# A minibinder on the surface of a cyclophilin-like domain

The surface covered by the binder ran across several β-strands and their adjoining loops, where exposed aromatic rings and prolines lay among charged side chains. It belonged to a cyclophilin TM1367-like domain-containing protein from Hyphomicrobiales. All structures and outcomes described here were computed predictions, and none was tested in the laboratory.

Target sequence: MPTNLLRSRSSTGIARTPRVAEAGFPRSVLITAGRVTIRAEVLDTPTGRRLLAALPLYSTAETWGDCVHFEVPVETGRERGARINVTPGDIGFWSEHDRVIIAFGPTPISKRREIRLPSPCNMWARSVDDVSLLKAVRPGEKVSVTVAADQAATS

Starting minibinder, 86 residues: HDEEEELREAMEELSPEEQAVVRRLMMAYEERRRRYEAAAADDDDDGEWTRRYRRNRRRYGNYGGFALWMAILDLIRYRLLRRRRQ

Predicted starting complex, target first:
């Protein structure tokens, strides 16, 4: 299906030629949970590539302390670099339960001021927006993850 | 998931009182998920999200394993708080 690659967030006017090599890897996504939207840059990891290939994704938010997480229909194994302690802006994937997980402050199992995930998670994206905005997310809010439309067809 | 089996074995090492707490927490997680799904089903104005979510939902894994994991983690915090009072 080569023509489908031409349509992945690029301009629709280039159907006659082989898809021009991307100016860069599509590396930005929008994560919307309820009324909150954050933009994130995807890391070039196996998890990041799998999640990008599955977009758009739709889910419902759950919360756990200062943490928002949601199911996605993506499976991948735990990576060597998986971390259980994170900093605000790290966006993880909990491979044992197929969940994107974003902690922006202490969780119920955090000690002191650490931000501790329920399990080591694959880091697959880094938010460029302030993730403390996610504090407004309530359980059950609709979630979407979509490719950010930052590639204009005008050039 | 082999993880669910490991958690089930850990469950057997808990006191009856602790097992009752874990079961209550698991039921709360499962009930909340059912309410989220019901609320999403009632939103007729968001047809694209609803259609996509329901299609993908059939591919999601067993929520029970997740609920058990979260319940054990919540119990660990409960134990720490009780230990500090002794």
């Amino acid at each position: 299906m080569p023509t489908n690659l031409l349509r992945s967030r690029s301009s629709t006017g280039i159907a006659r030629t082989p898809r021009v090599a991307e100016a860069g890897f599509p590396r930005s996504v929008l994560i919307t949970a309820g009324r909150v939207t954050i933009r994130a840059e995807v890391l070039d990891t196996p998890t990041g590539r799998r999640l990008l290939a599955a977009l758009p994704l739709y889910s419902t938010a759950e919360t756990w302390g200062d943490c928002v997480h949601f199911e996605v229909p993506v499976e991948t194994g735990r990576e060597r670099g998986a971390r259980i302690n994170v900093t605000p802006g790290d966006i993880g994937f909990w491979s044992e339960h197929d969940r994107v997980i974003i902690a922006f402050g202490p969780t119920p199992i955090s000690k002191r001021r650490e931000i501790r995930l329920p399990s080591p998670c694959n880091m697959w994206a880094r938010s460029v927006d302030d993730v403390s905005l996610l504090k407004a997310v309530r359980p059950g809010e609709k979630v979407s993850v979509t490719v950010a439309a930052d590639q204009a067809a005008t050039s | 998931h082999d993880e669910e089996e490991e958690l089930r074995e850990a469950m057997e090492e808990l006191s009856p009182e602790e097992q009752a707490v874990v079961r209550r927490l698991m039921m709360a997680y499962e009930e909340r998920r059912r309410r989220y799904e019901a609320a999403a089903a009632d939103d007729d104005d968001d047809g694209e999200w609803t259609r996509r979510y329901r299609r993908n939902r059939r591919r999601y894994g067993n929520y029970g394993g997740f609920a058990l994991w979260m319940a054990i983690l919540d119990l660990i915090r409960y134990r720490l708080l009780r230990r500090r009072r002794q």

The binder's second helix lay beside target Glu62 and Glu71, its third followed the strand containing target Tyr58, and its fourth covered target Trp64 and Trp94. Each round introduced one or two mutations into the current lead, the best design so far, and the variant was compared with that lead. Mutated residues always belonged to the binder.

## Charged contacts and the aromatic patches

Round 1 put asparagine in place of Asp46, and predicted binding was essentially unchanged. This loop aspartate had formed a salt bridge with target Lys142, whereas the neutral amide found no lasting partner. Binder Ala40 took over from Asp43 against that lysine, and binder Asp74 lost its hydrogen bond to target Trp64. The bridge appeared dispensable, and the starting design remained the lead.

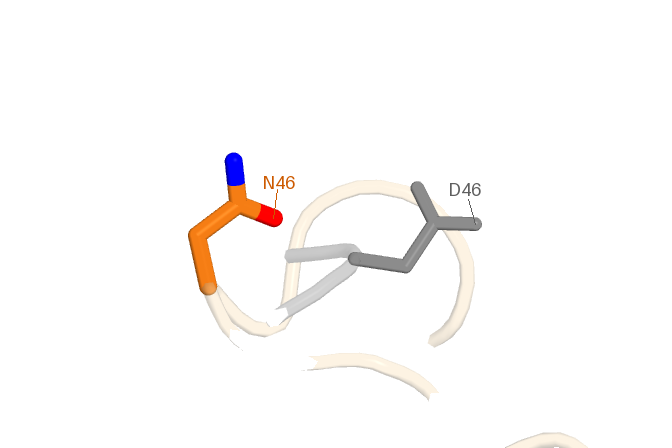
Asparagine in place of Asp46, with the old side chain gray and the new one orange; target residues, blue in close-ups, were too distant to be drawn here. Here and below, any dashes link polar atoms that lie close in one sampled model; the discussion ignores those that don't recur across predictions.

With tyrosine in place of Arg33, round 2 underperformed in silico. The arginine had reached from the second helix to form a salt bridge with target Glu71, but the uncharged ring only grazed target Glu62 and Glu71. This acidic area probably favored a positive side chain, and Arg33 stayed.

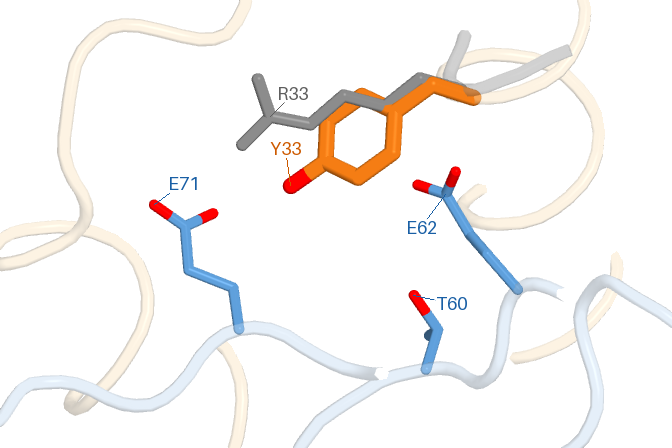
Tyrosine in place of Arg33, beside target Thr60, Glu62 and Glu71.

Round 3 combined aspartate in place of Glu48 with asparagine in place of Phe66, and was predicted to bind far worse. Glu48 had no persistent partner, while Phe66, on the fourth helix, had nestled among target His69, Trp94, His97 and Arg99. The variant could not be placed reliably and was dropped. Loss of the ring was a plausible cause, although the mutations were not separated.

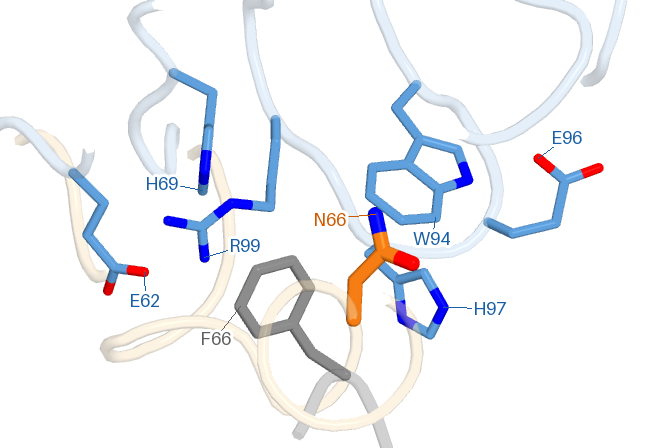
Asparagine in place of Phe66, overlaid on the earlier pose near target His69, Trp94, His97 and Arg99.

Lysine in place of Arg59 left the modelled interaction about as strong in round 4. Both long, positive side chains rested against target Pro73 from a binder loop, as suited a conservative exchange. Binder Ala40 also met target Lys142, but the lead did not change.

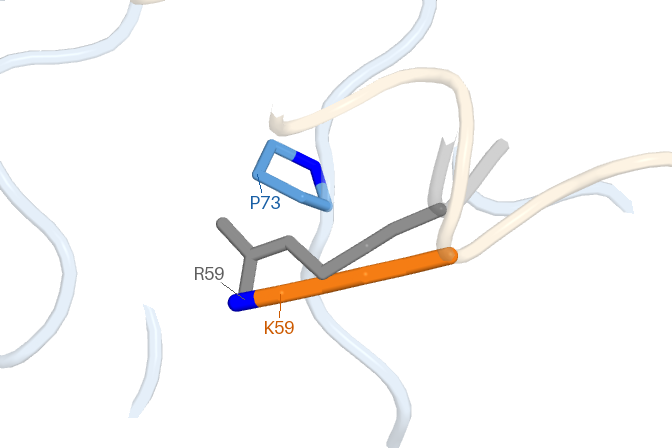
Lysine in place of Arg59, next to target Pro73.

Round 5 introduced histidine in place of Tyr60 and leucine in place of Phe66, a pair expected to hurt binding. The loop tyrosine had hydrogen-bonded to the backbone of target Tyr58 and lain along target Glu71, Val72 and Pro73. Histidine kept only Glu71 of these and bonded to target Asp98, while leucine no longer reached target His69. Binder Arg59 left target Pro73, and binder Arg32 gained a salt bridge with target Glu62. Either smaller side chain may have fitted less well, and neither was kept.

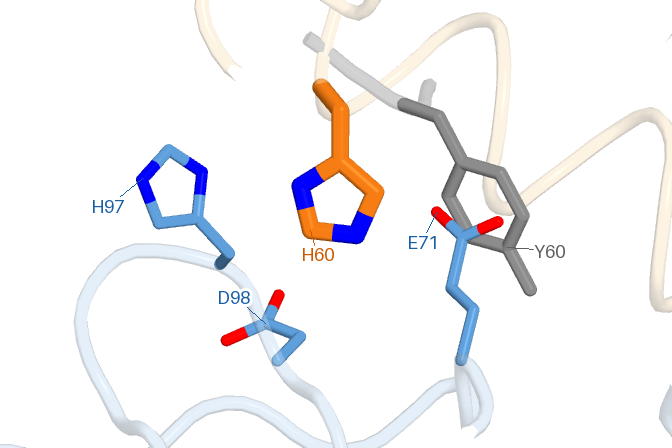
Histidine in place of Tyr60, with target Glu71, His97 and Asp98.

In round 6, proline in place of Trp49 and arginine in place of Trp69 were predicted to destabilize the complex severely. Trp49, on the third helix, had covered target Tyr58, Ser59, Thr60 and Lys142 and hydrogen-bonded to the strand backbone. Trp69, on the fourth, had leaned on target Trp94 and bonded to the backbone of target Pro118. No trustworthy arrangement emerged for the variant, which was discarded. Proline may have distorted its helix, and either missing indole could have mattered.

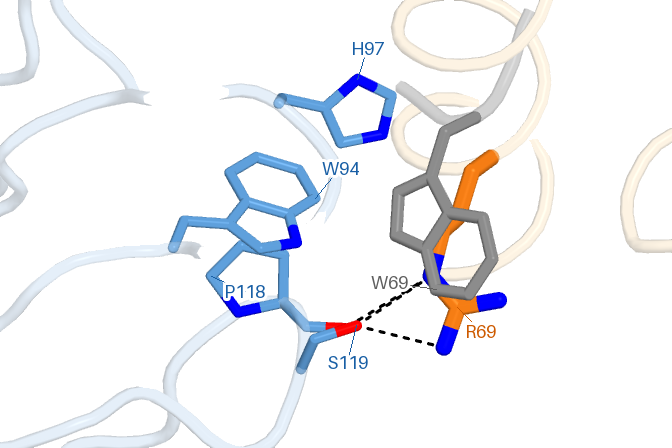
Arginine in place of Trp69, near target Trp94, His97, Pro118 and Ser119.

## The fourth helix and the target loops

Round 7 placed glycine in place of Arg77, and the modelled interaction grew stronger. Arginine had rested on target Pro108, whereas glycine only skimmed target Pro108 and Ile109. One turn further along, however, binder Leu80 now settled against target Ile109 and Lys111. Glycine usually costs helix stability, but removing a bulky side chain may have let this helix approach the target loop. The Gly77 design became the current lead.

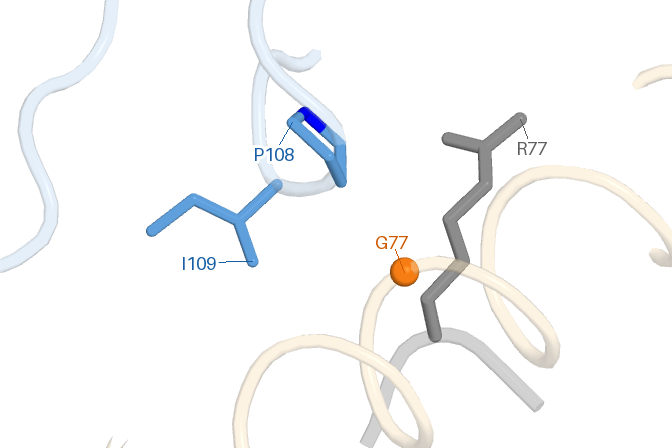
Glycine in place of Arg77, beside target Pro108 and Ile109.

Threonine in place of Asp43 and glutamine in place of Phe66 greatly underperformed that lead in silico in round 8. Position 43 went from brushing target Lys142 to making a backbone hydrogen bond with it. Glutamine touched target His97 and bonded to target Arg99, but gave up the ring's contacts with target His69 and Trp94. The binder shifted, losing contacts made by its Arg59, Tyr63 and Leu80. New hydrogen bonds apparently could not offset these losses, and the pair was rejected.

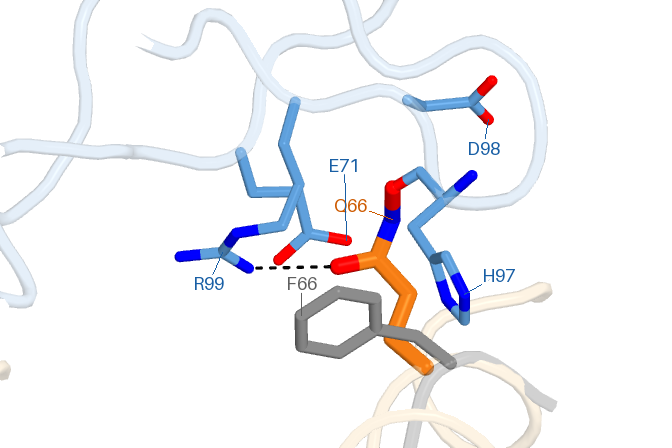
Glutamine in place of Phe66, with target Glu71, His97, Asp98 and Arg99.

## The third helix and its flanking loops

Round 9, with tyrosine in place of Glu48 and histidine in place of Trp49, was predicted to bind worse. Tyrosine made fuller contact with target Tyr58 than glutamate had. Histidine kept much of the tryptophan's site but lost target Thr60, and bonded to the backbone of target Ser59 instead of Val143. The smaller ring may have covered the strands less well, though its effect was not isolated. Both mutations were left behind.

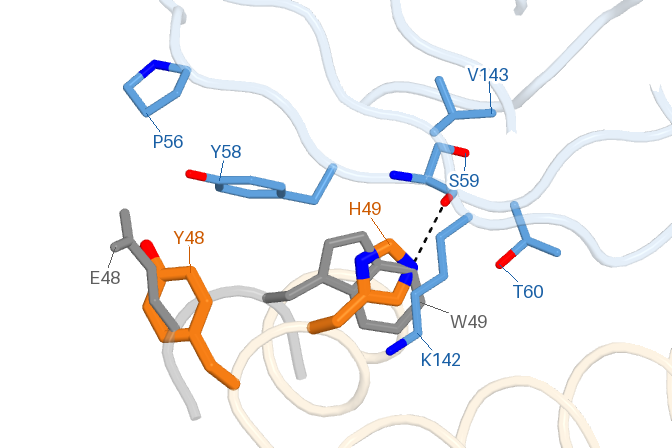
Histidine in place of Trp49 and tyrosine in place of Glu48, near target Tyr58, Ser59, Thr60, Lys142 and Val143.

Leucine in place of Arg52, in round 10, was expected neither to help nor to hurt. Arginine had touched target Pro56 and Tyr58 and hydrogen-bonded to the proline's backbone. Leucine retained only the contact with the tyrosine, suggesting that nonpolar contact sufficed here. The lead kept Arg52.

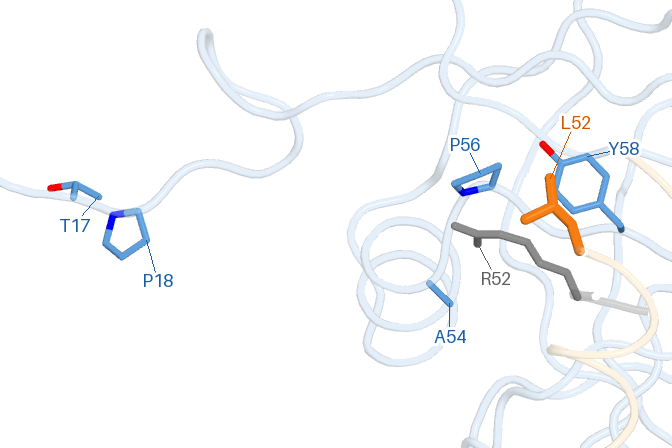
Leucine in place of Arg52, with target residues including Pro56 and Tyr58.

Round 11 tried serine in place of Asp44, which performed much like the lead in silico and was not adopted. Neither loop residue engaged the target consistently. Binder Leu80 lost touch with target Lys111 at no evident cost.

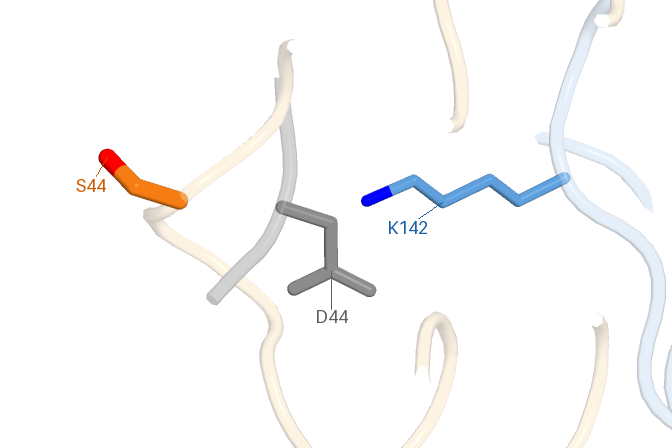
Serine in place of Asp44, shown with target Lys142.

Predicted binding also held level in round 12, with proline in place of Tyr60. In the current lead the tyrosine only brushed target Glu71, so little was given up when proline made no lasting contact. Binder Glu3 met target Glu96, while binder Arg59 left target Pro73. The loop seemed to tolerate proline's rigidity, but the lead stood.

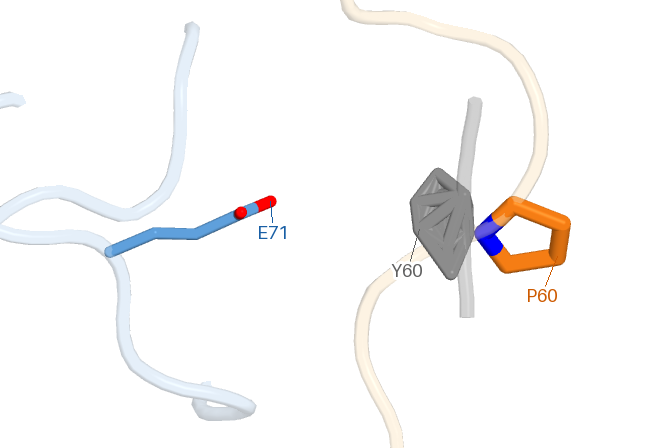
Proline in place of Tyr60, shown with target Glu71.

## Around the target's acidic residues

Round 13 brought glutamate in place of Tyr63 and lysine in place of Phe66, and the modelled interaction became far weaker. Tyr63 had hydrogen-bonded to target Glu62, and Phe66 had occupied the site beside target Trp94. The variant's position was too uncertain for new contacts to be read. Repulsion between glutamates or a charge in the aromatic site could have contributed, and the pair was dropped.

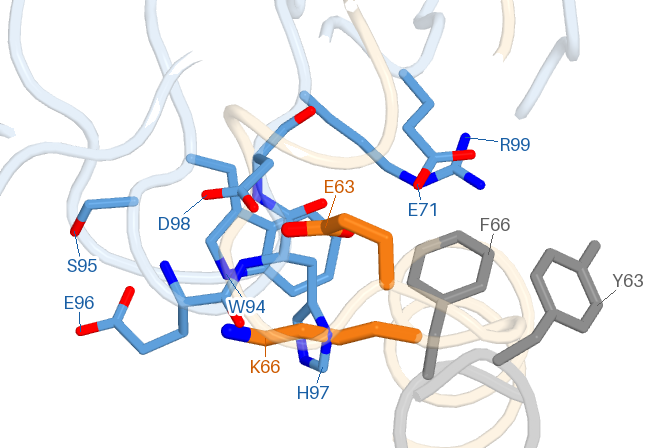
Lysine in place of Phe66 and glutamate in place of Tyr63, overlaid on the earlier pose near target Glu71, Trp94, His97 and Arg99.

Asparagine in place of Tyr36 and isoleucine in place of Trp49 were predicted to destabilize the complex in round 14. On the second helix, tyrosine had spanned target Glu62, Pro139 and Gly140, whereas asparagine reached only target Thr60. Isoleucine scarcely met target Tyr58 and lacked the indole's hydrogen bond, and binder Arg52 and Tyr53 lost strand contacts too. Thinner coverage at either position could have explained the result, and neither mutation was retained.

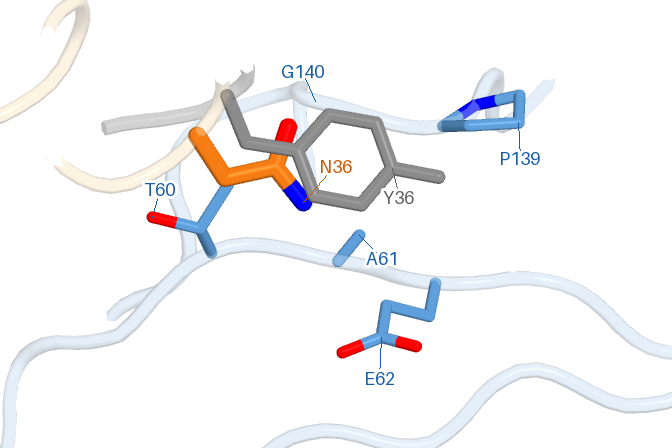
Asparagine in place of Tyr36, near target Thr60, Glu62, Pro139 and Gly140.

Round 16's predecessor numbering aside, arginine in place of Tyr36 and proline in place of Tyr60 outperformed the lead in silico in round 15. Arginine preserved contact with target Glu62 and Gly140 and added a salt bridge to that glutamate. Proline had no regular partner, but its neighbors rearranged: binder Arg58 formed a salt bridge with target Asp98, binder Asn56 moved its hydrogen bond from the backbone of target Tyr58 to that of target Pro56, and binder Asn56 and Arg59 left target Pro73. Since proline alone had been neutral, arginine probably supplied the gain, perhaps in concert with it. Both joined Gly77 in the new lead.

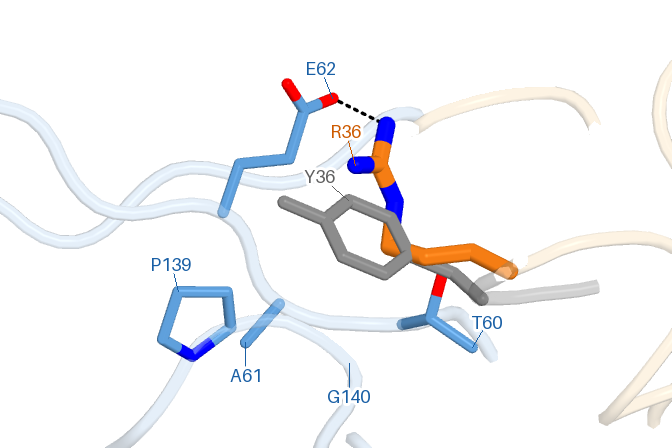
Arginine in place of Tyr36, near target Thr60, Glu62, Pro139 and Gly140.

In round 16, isoleucine in place of Arg33 and lysine in place of Asn62 gave a design predicted to bind worse. Lysine formed salt bridges with target Glu75 and Asp98 from a previously unengaged loop position. Isoleucine, however, forfeited the bridge to target Glu71 and only grazed target Glu62. Binder Arg36 gained target Pro139 but no longer lay against target Glu62, while binder Tyr63 lost its hydrogen bond and Arg58 its close fit against target Asp98. As in round 2, losing Arg33 may have been costly, and the lead stayed.

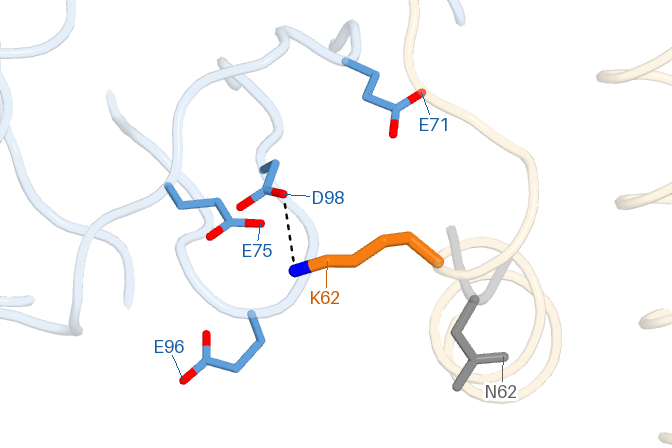
Lysine in place of Asn62, with target Glu71, Glu75, Glu96 and Asp98.

## The first helix and the target strands

Arginine in place of Glu4 made no appreciable difference to predicted binding in round 17 and was not carried forward. Neither residue held a target contact from the first helix. Binder Arg58 no longer lay against target Asp98, a change that the local contacts did not explain.

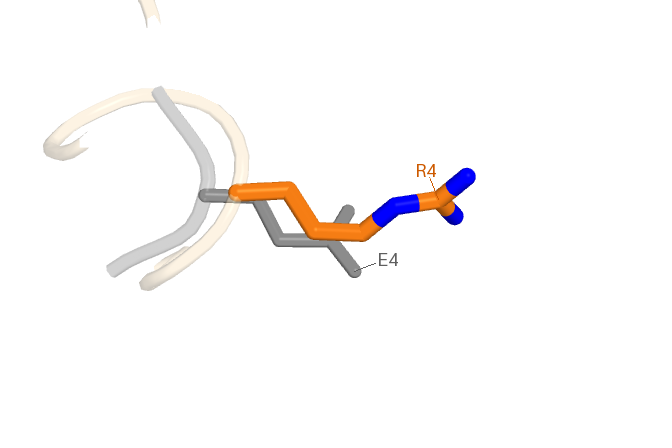
Arginine in place of Glu4, with no target residue near enough to be drawn.

Round 18 tested isoleucine in place of Trp49 alone, and it was expected to hurt binding greatly. Tryptophan had spanned target Tyr58, Thr60 and Lys142 and bonded to the backbone of target Val143, but isoleucine kept only the tyrosine. The binder moved, and its Tyr53, Asn56 and Arg58 lost contacts. Hydrophobicity alone seemed unable to replace the broad indole, and Trp49 stayed.

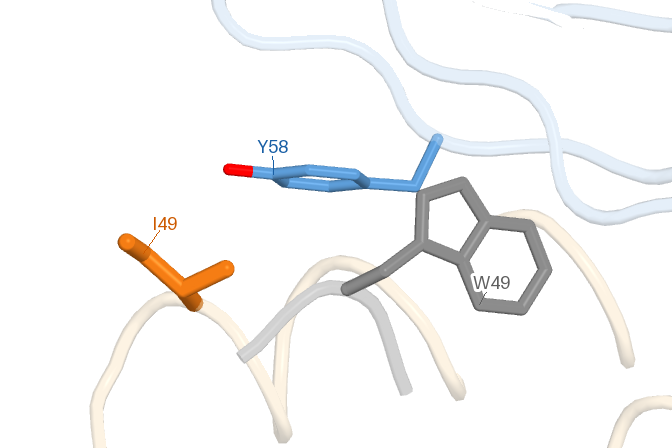
Isoleucine in place of Trp49, beside target Tyr58.

## The interface as a whole

The best design came from round 15 and carried arginine in place of Tyr36, proline in place of Tyr60 and glycine in place of Arg77. It was predicted to bind far better than the starting design, with a confidently modelled interface.

Final sequence: HDEEEELREAMEELSPEEQAVVRRLMMAYEERRRRREAAAADDDDDGEWTRRYRRNRRRPGNYGGFALWMAILDLIGYRLLRRRRQ

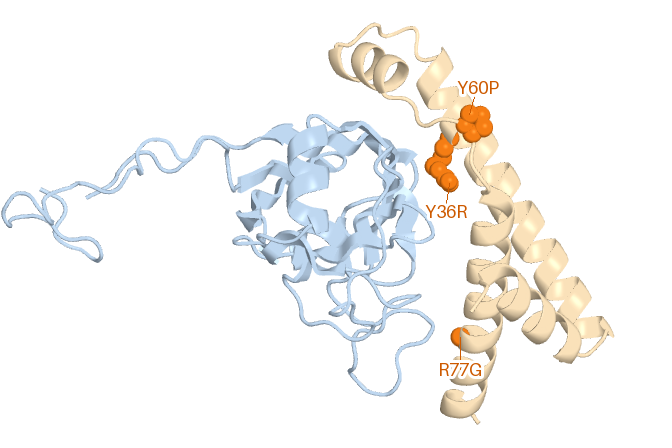
The final complex, with the target pale blue, the binder pale orange and the side chains that differed from the start as orange spheres.

The predictions favored aromatic anchors with well-placed positive charges around them. Binder position 49 called for tryptophan, whose broad ring covered the target strands and donated a hydrogen bond to their backbone. Position 66 appeared to want phenylalanine against target His69 and Trp94, although every replacement there came with a second mutation. Binder Tyr63 and Trp69 also seemed worth keeping, on similarly indirect evidence. Arginines at binder positions 33 and 36 suited target Glu71 and Glu62, and glycine at 77 was favored as binder Leu80 reached target Ile109.

Binder positions 4, 44, 46, 52, 59 and 60 tolerated the single mutations tried. What the predictions argued against was shrinking the aromatic anchors, making them polar or charged, or removing the positive charge opposite target Glu71, even when new polar contacts formed elsewhere.